Student: How does a small helical binder grip a surface where oily and aromatic side chains lie among charged ones? It has to cover the former without stranding the latter.

The target is a phage protein: MAELKNTITSVESTVKVTSKIKESTNLEGTVDIEKDGMKQTVLTISCNLTQNTVANVQTYPTNPNNMQLFFDNQEAAEAEVEKFRKIAKEKGKGLNCFVF

The starting design is an 85-residue minibinder: SDPRAFARWQSRVGLDALREGLSDAERNPGQITEEIAKNFAIEFFRNRDGLPDSELERLAAVVAPKYPRVFKRAEREARAARERQ

This is the structural model for those sequences.
């Protein structure tokens, strides 16, 4: 009869241990333009992919002094950014990460 | 070189990517979890000045049926983040 109210052991003796794993990867790239035998990096591209979230592809200028070289070749430079975006989207599929 | 021209290019590319993401979400609605819907909506509201109202309506059509309160919360969070600048 004394243990009829031993509900504390059934509540407090229940232990659950769990864990979660969250994968992340960082993609980095550059866009280089070669003109007159001189190779210059015009963009840095990055995307941090984290499992079960959203990521966007970011671009940054590497050097203010070569911005005109970028604009003179903008269509080709943008095509390289889009190649990077495709790779990031493919990596995102394996992480359930929505990339834009 | 004009540094403002580069900034305008970055902004345009960012907006184009966001709109392409909306099209992807419309084509693949099952991919959109609550966390994705929240973060995606925040990005739209952060860029609201560069987006027509029709794009926000399209986002709402993707998000609001499954996650009705997420859309309003994302607007609030994006506004609060802008005010902290």
């Amino acid at each position: 009869m004394a243990e009829l109210k031993n509900t504390i052991t059934s509540v407090e003796s229940t232990v659950k241990v769990t864990s979660k794993i969250k994968e992340s990867t960082n993609l980095e790239g550059t866009v280089d333009i070669e003109k007159d035998g001189m190779k210059q990096t015009v963009l840095t591209i990055s995307c941090n992919l984290t499992q079960n979230t959203v990521a966007n592809v970011q671009t940054y200028p590497t050097n203010p002094n070569n911005m005109q070289l970028f604009f003179d070749n903008q269509e080709a430079a943008e095509a390289e950014v889009e190649k990077f975006r495709k790779i990031a989207k493919e990596k995102g599929k394996g992480l359930n990460c929505f990339v834009f | 070189s004009d540094p403002r021209a580069f900034a305008r290019w970055q902004s345009r590319v960012g907006l184009d990517a966001l709109r392409e993401g909306l099209s992807d979400a419309e084509r693949n609605p099952g991919q959109i979890t609550e966390e994705i819907a929240k973060n995606f909506a925040i990005e739209f509201f952060r860029n609201r000045d560069g987006l027509p109202d029709s794009e926000l309506e399209r986002l709402a059509a993707v998000v609001a049926p499954k996650y009705p309160r997420v859309f309003k919360r994302a607007e609030r969070e994006a506004r609060a983040a802008r005010e902290r600048q």

Tutor: The structures here are models, and every binding outcome is predicted from them rather than measured. The binder's first helix runs from the target's Met67, Phe70 and Phe71 past Glu78 to Phe98 and Phe100, where its second helix joins in. Each variant is compared with the parent sequence, the best design so far.

Student: What does Ala5Arg do in the first helix?

Tutor: It is predicted to strengthen binding, and is carried forward. Arginine touches target Phe71 as alanine does, and binder Asp2 now rests against target Met67 and Phe71. The longer side chain may cover the ring more fully.

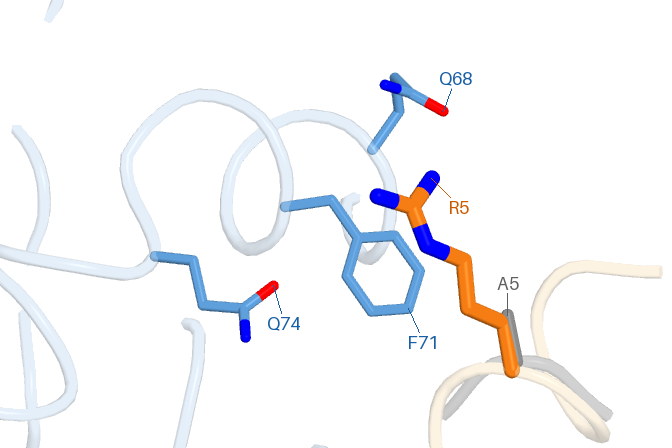
Ala5Arg near target Phe71, with the old side chain gray, the new one orange and target residues blue. These views use one predicted model apiece and draw its polar contacts as dashes; the text follows the consensus of the predictions, so the two can differ.

Student: And Arg12Lys, further along that helix?

Tutor: It ranks about level, so the parent sequence stays. Arginine's salt bridge to target Glu78 disappears and lysine finds no steady partner, suggesting that this particular bridge is dispensable.

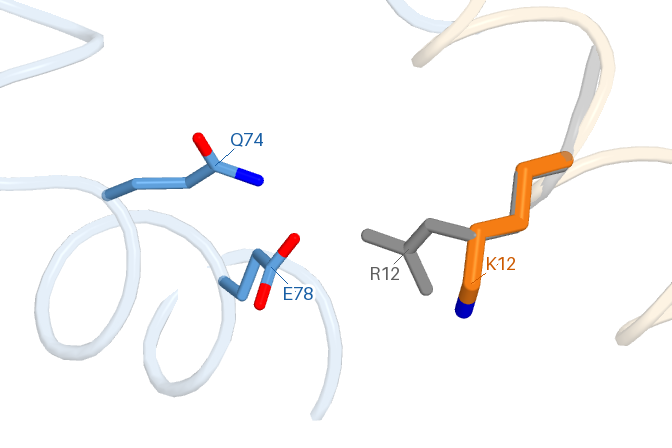
Arg12Lys near target Gln74 and Glu78.

Student: What about Phe6Tyr with Gly21Ser, both in the first helix?

Tutor: The pair scores above the parent sequence and is kept. Tyrosine stays among target Leu43, Pro61, Met67 and Phe70, trades Tyr60 for Phe71, and hydrogen-bonds to Thr59. Glycine only grazes target Phe98 and Phe100, whereas serine sits against Phe100 and generally suits a helix better. This variant cannot apportion the credit.

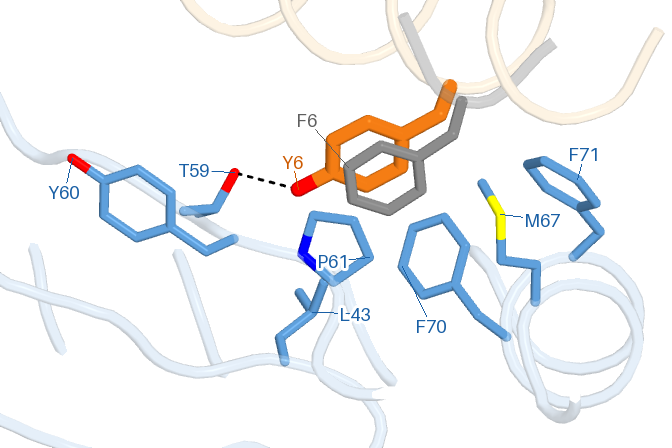
Phe6Tyr among target Leu43, Thr59, Pro61, Met67, Phe70 and Phe71.

Student: How does Phe40Gly fare in the second helix?

Tutor: It is expected to hurt. Phenylalanine lies against target Val54 and Phe98, which glycine hardly reaches. Other binder residues close in on Phe98, but apparently cannot replace the ring.

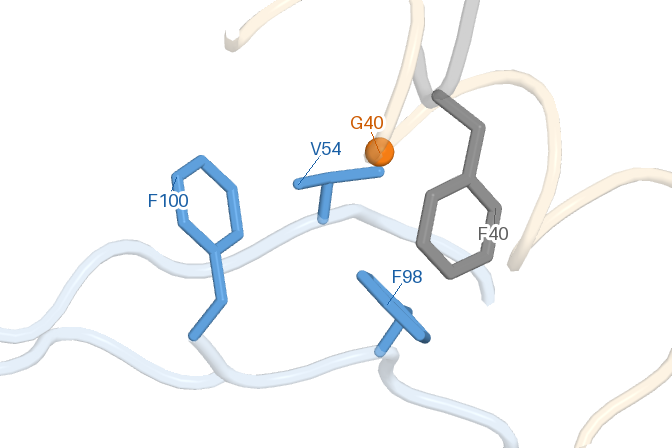
Phe40Gly near target Val54, Phe98 and Phe100.

Student: And Ala17Asn, midway along the first helix?

Tutor: That ranks worse. Alanine fits against target Arg85 and Phe100, while asparagine keeps only Arg85, and several contacts earlier in the helix vanish. A larger polar group may disturb how the helix sits.

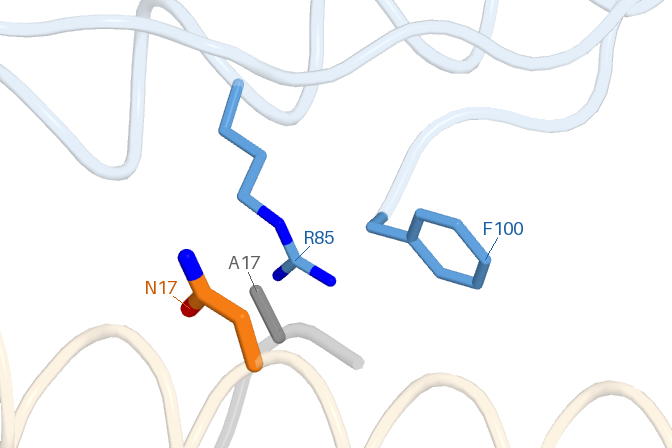
Ala17Asn near target Arg85 and Phe100.

Student: What about Asp2Asn, where that helix begins?

Tutor: Predicted binding is essentially unchanged, and the swap is not kept. Both residues touch target Met67 and Phe71, and asparagine adds a hydrogen bond to Gln68. The negative charge seems unnecessary, and the extra bond brings no evident gain.

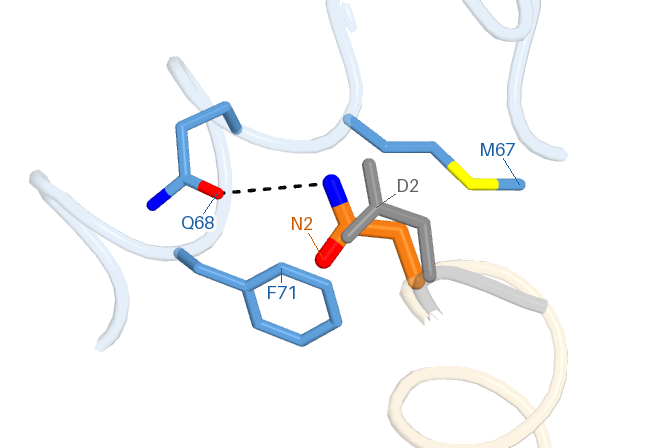
Asp2Asn near target Met67, Gln68 and Phe71.

Student: Suppose Ala17Lys and Leu18Met come together?

Tutor: The variant is predicted to bind far worse. Lysine keeps alanine's contacts and adds hydrogen bonds to target Asn56 and the Val57 backbone, while methionine touches target Phe100 as leucine does. However, binder Gln10, Val13 and Gln31 lose contacts. Crowding, or a positive charge beside target Arg85, could be responsible, but neither swap is isolated.

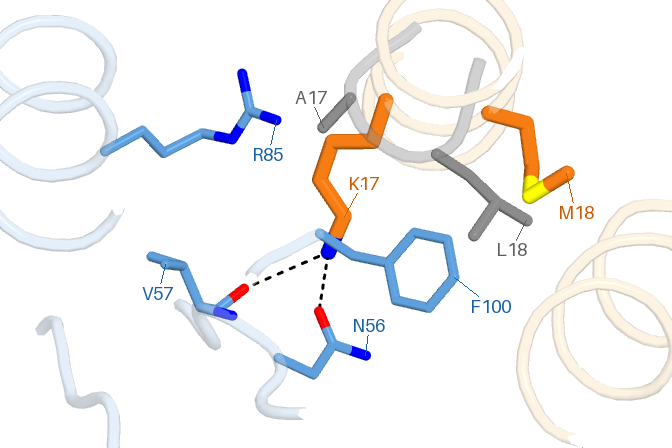
Ala17Lys and Leu18Met near target Asn56, Val57, Arg85 and Phe100.

Student: What happens with Glu35Trp in the second helix?

Tutor: It scores far below the parent sequence. Glutamate's salt bridge to target Lys22 gives way to packing against Asn52, Thr53 and Val54. Binder Ala17, Asp24 and Gln31 also lose contacts, so the bulky ring may shift the binder besides removing a charge pair.

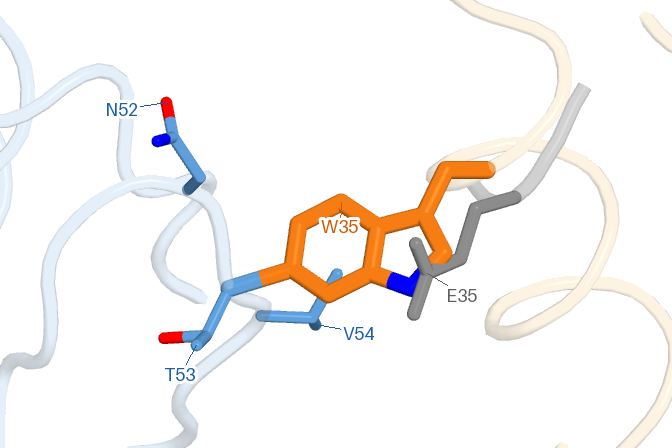
Glu35Trp near target Asn52, Thr53 and Val54, with the old binder overlaid on the new pose.

Student: And Leu18Gln, back in the first helix?

Tutor: It is predicted to weaken binding. Both side chains touch target Phe100, so lost contact is no explanation. A polar amide is probably a poorer neighbor for that ring than oily leucine.

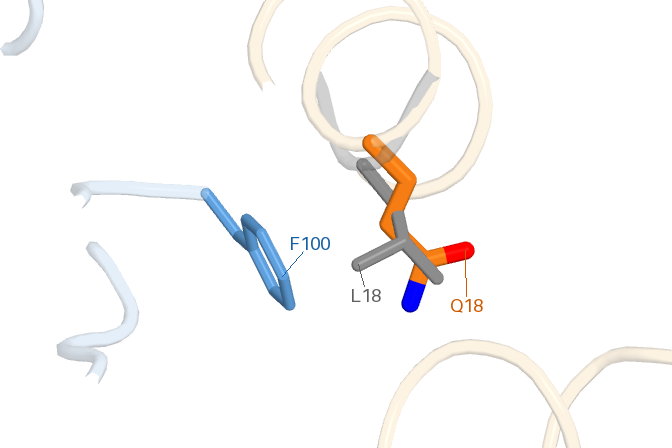
Leu18Gln beside target Phe100.

Student: How about Arg12Asn?

Tutor: This ranks worse. The salt bridge to target Glu78 goes, as do the contacts of binder Trp9 with target Gln74 and binder Val13 with Glu78. Lysine loses the bridge at no apparent cost, so the difference may lie in positive charge, length or asparagine's poorer fit in helices.

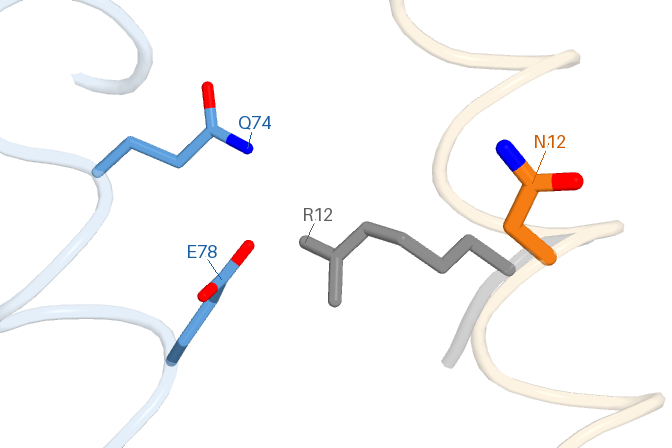
Arg12Asn near target Gln74 and Glu78.

Student: What of Trp9Val in the first helix, with Gln31Ser in the following loop?

Tutor: Together they are expected to hurt. Tryptophan spans target Thr59, Phe70, Gln74 and Glu78, hydrogen-bonding to the last, whereas valine reaches only Gln74. Serine preserves glutamine's backbone hydrogen bond to target Asn96 and its contact with Phe98. Losing the large ring is the likelier cause, though it is not tested alone.

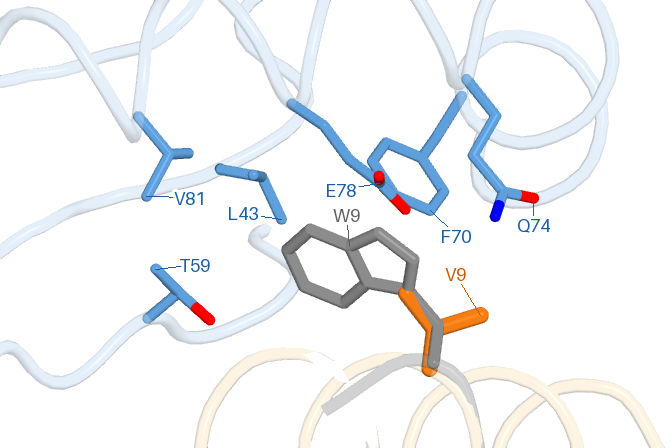
Trp9Val near target Thr59, Phe70, Gln74 and Glu78.

Student: And Phe40Tyr?

Tutor: It is predicted to bind better, and joins the parent sequence. The ring still lies against target Val54 and Phe98. Binder Asn28 now touches Phe98, and binder Asn39 hydrogen-bonds to the Val54 backbone. The hydroxyl has no target partner of its own, so the benefit may come from how its neighbors settle.

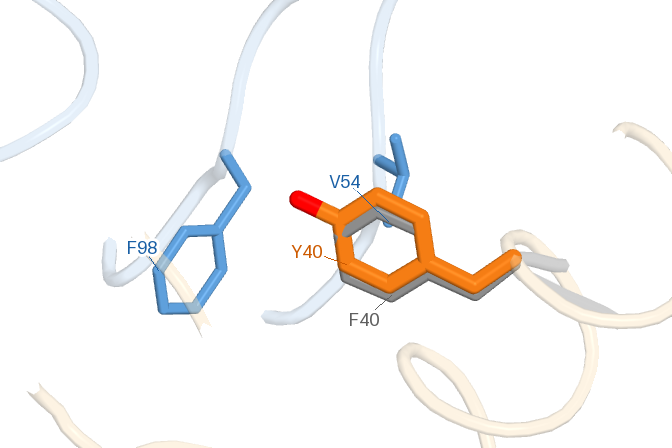
Phe40Tyr beside target Val54 and Phe98.

Student: What do Asn39Lys and Tyr40Val do together?

Tutor: They rank far worse. Lysine touches target Val54 but lacks asparagine's hydrogen bond to its backbone. Valine retains Val54 and Phe98 and adds target Phe100, yet binder Asp24 loses its salt bridge to target Lys89. As with glycine, removing the ring may be costly, but either swap could contribute.

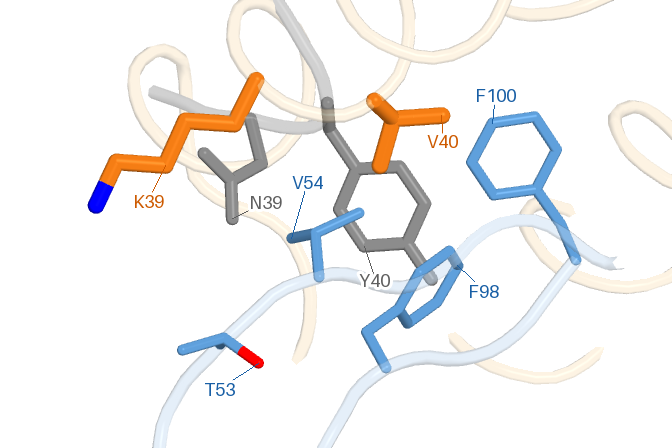
Asn39Lys and Tyr40Val near target Thr53, Val54, Phe98 and Phe100.

Student: What if Tyr6Phe restores the original residue?

Tutor: It scores about the same, so tyrosine stays. The ring keeps its packing, while target Thr59 loses hydrogen bonds from the hydroxyl and binder Gln10. The hydroxyl therefore looks optional, which points indirectly to Gly21Ser as the source of the earlier paired gain.

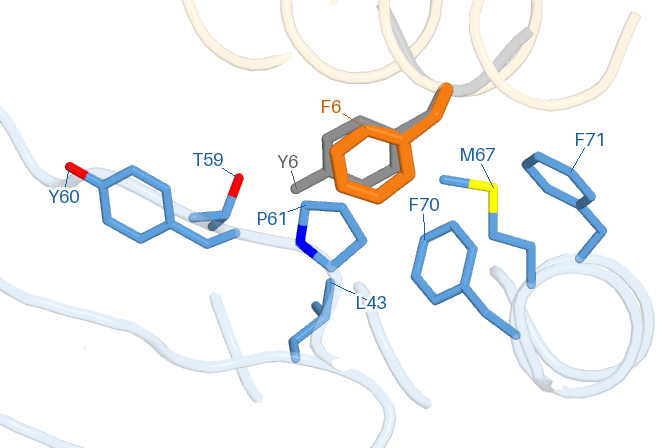
Tyr6Phe among target Leu43, Thr59, Pro61, Met67, Phe70 and Phe71.

Student: And Asn47Tyr, further along the second helix?

Tutor: It is predicted to weaken binding. Asparagine has no lasting target contact, and tyrosine merely brushes target Phe100. The contacts do not explain the decline.

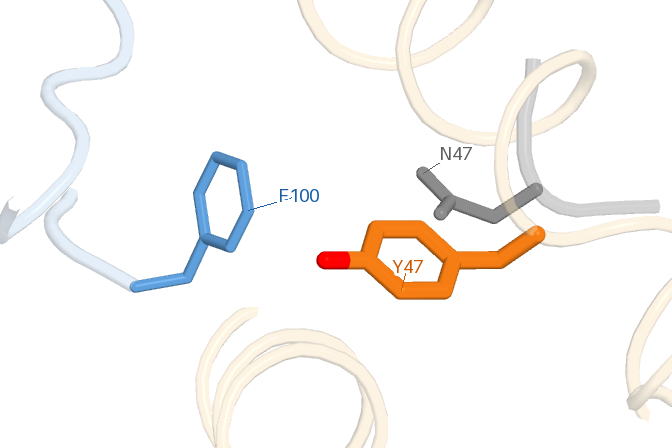
Asn47Tyr near target Phe100.

Student: How does Asp24Pro fare, late in the first helix?

Tutor: It scores far below the parent sequence. Aspartate pairs with target Lys89 and touches Phe98, and proline does neither. Proline also lacks the backbone hydrogen a helix needs, so distortion may explain why binder Tyr6, Ala17 and Ala25 lose contacts too.

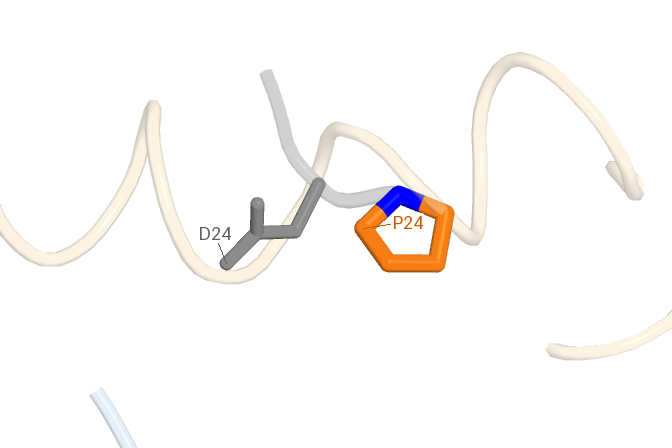
Asp24Pro, with the old binder overlaid on the new pose.

Student: Which design comes out best overall?

Tutor: The one carrying Ala5Arg, Phe6Tyr, Gly21Ser and Phe40Tyr, which is predicted to bind far better than the start, with a confidently modeled interface.

Its sequence is: SDPRRYARWQSRVGLDALRESLSDAERNPGQITEEIAKNYAIEFFRNRDGLPDSELERLAAVVAPKYPRVFKRAEREARAARERQ

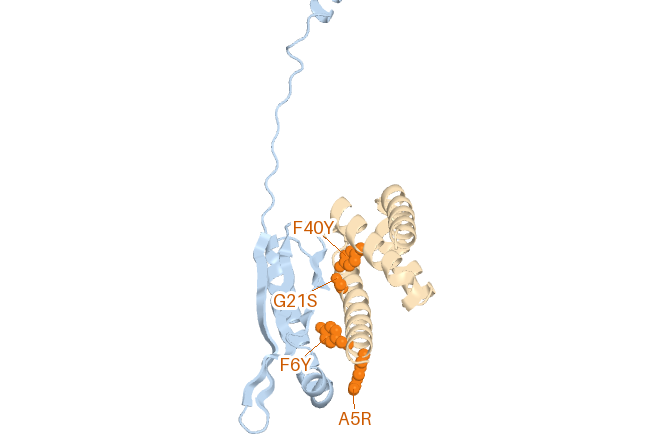
The final complex, with the target pale blue, the binder pale orange and side chains that differ from the start as orange spheres.

Student: So what does this target want from a binder?

Tutor: The predictions favor rings on its oily patches: tyrosine or phenylalanine at binder position 6 against target Leu43, Pro61 and Phe70, probably tryptophan at 9, and tyrosine at 40 against target Val54 and Phe98. Arginine suits position 5, beside target Phe71. Around target Phe100, they favor small alanine at 17, hydrophobic leucine at 18 and, less directly, serine at 21.

They also favor a long positive side chain at 12 near target Glu78, and keeping binder Glu35 and Asp24, which pair with target Lys22 and Lys89, though each is compared with only one drastic replacement. They disfavor stripping away rings, polar amides at 17 or 18, added bulk at 35 or 47, and proline at 24. An extra hydrogen bond alone is no assurance of better predicted binding.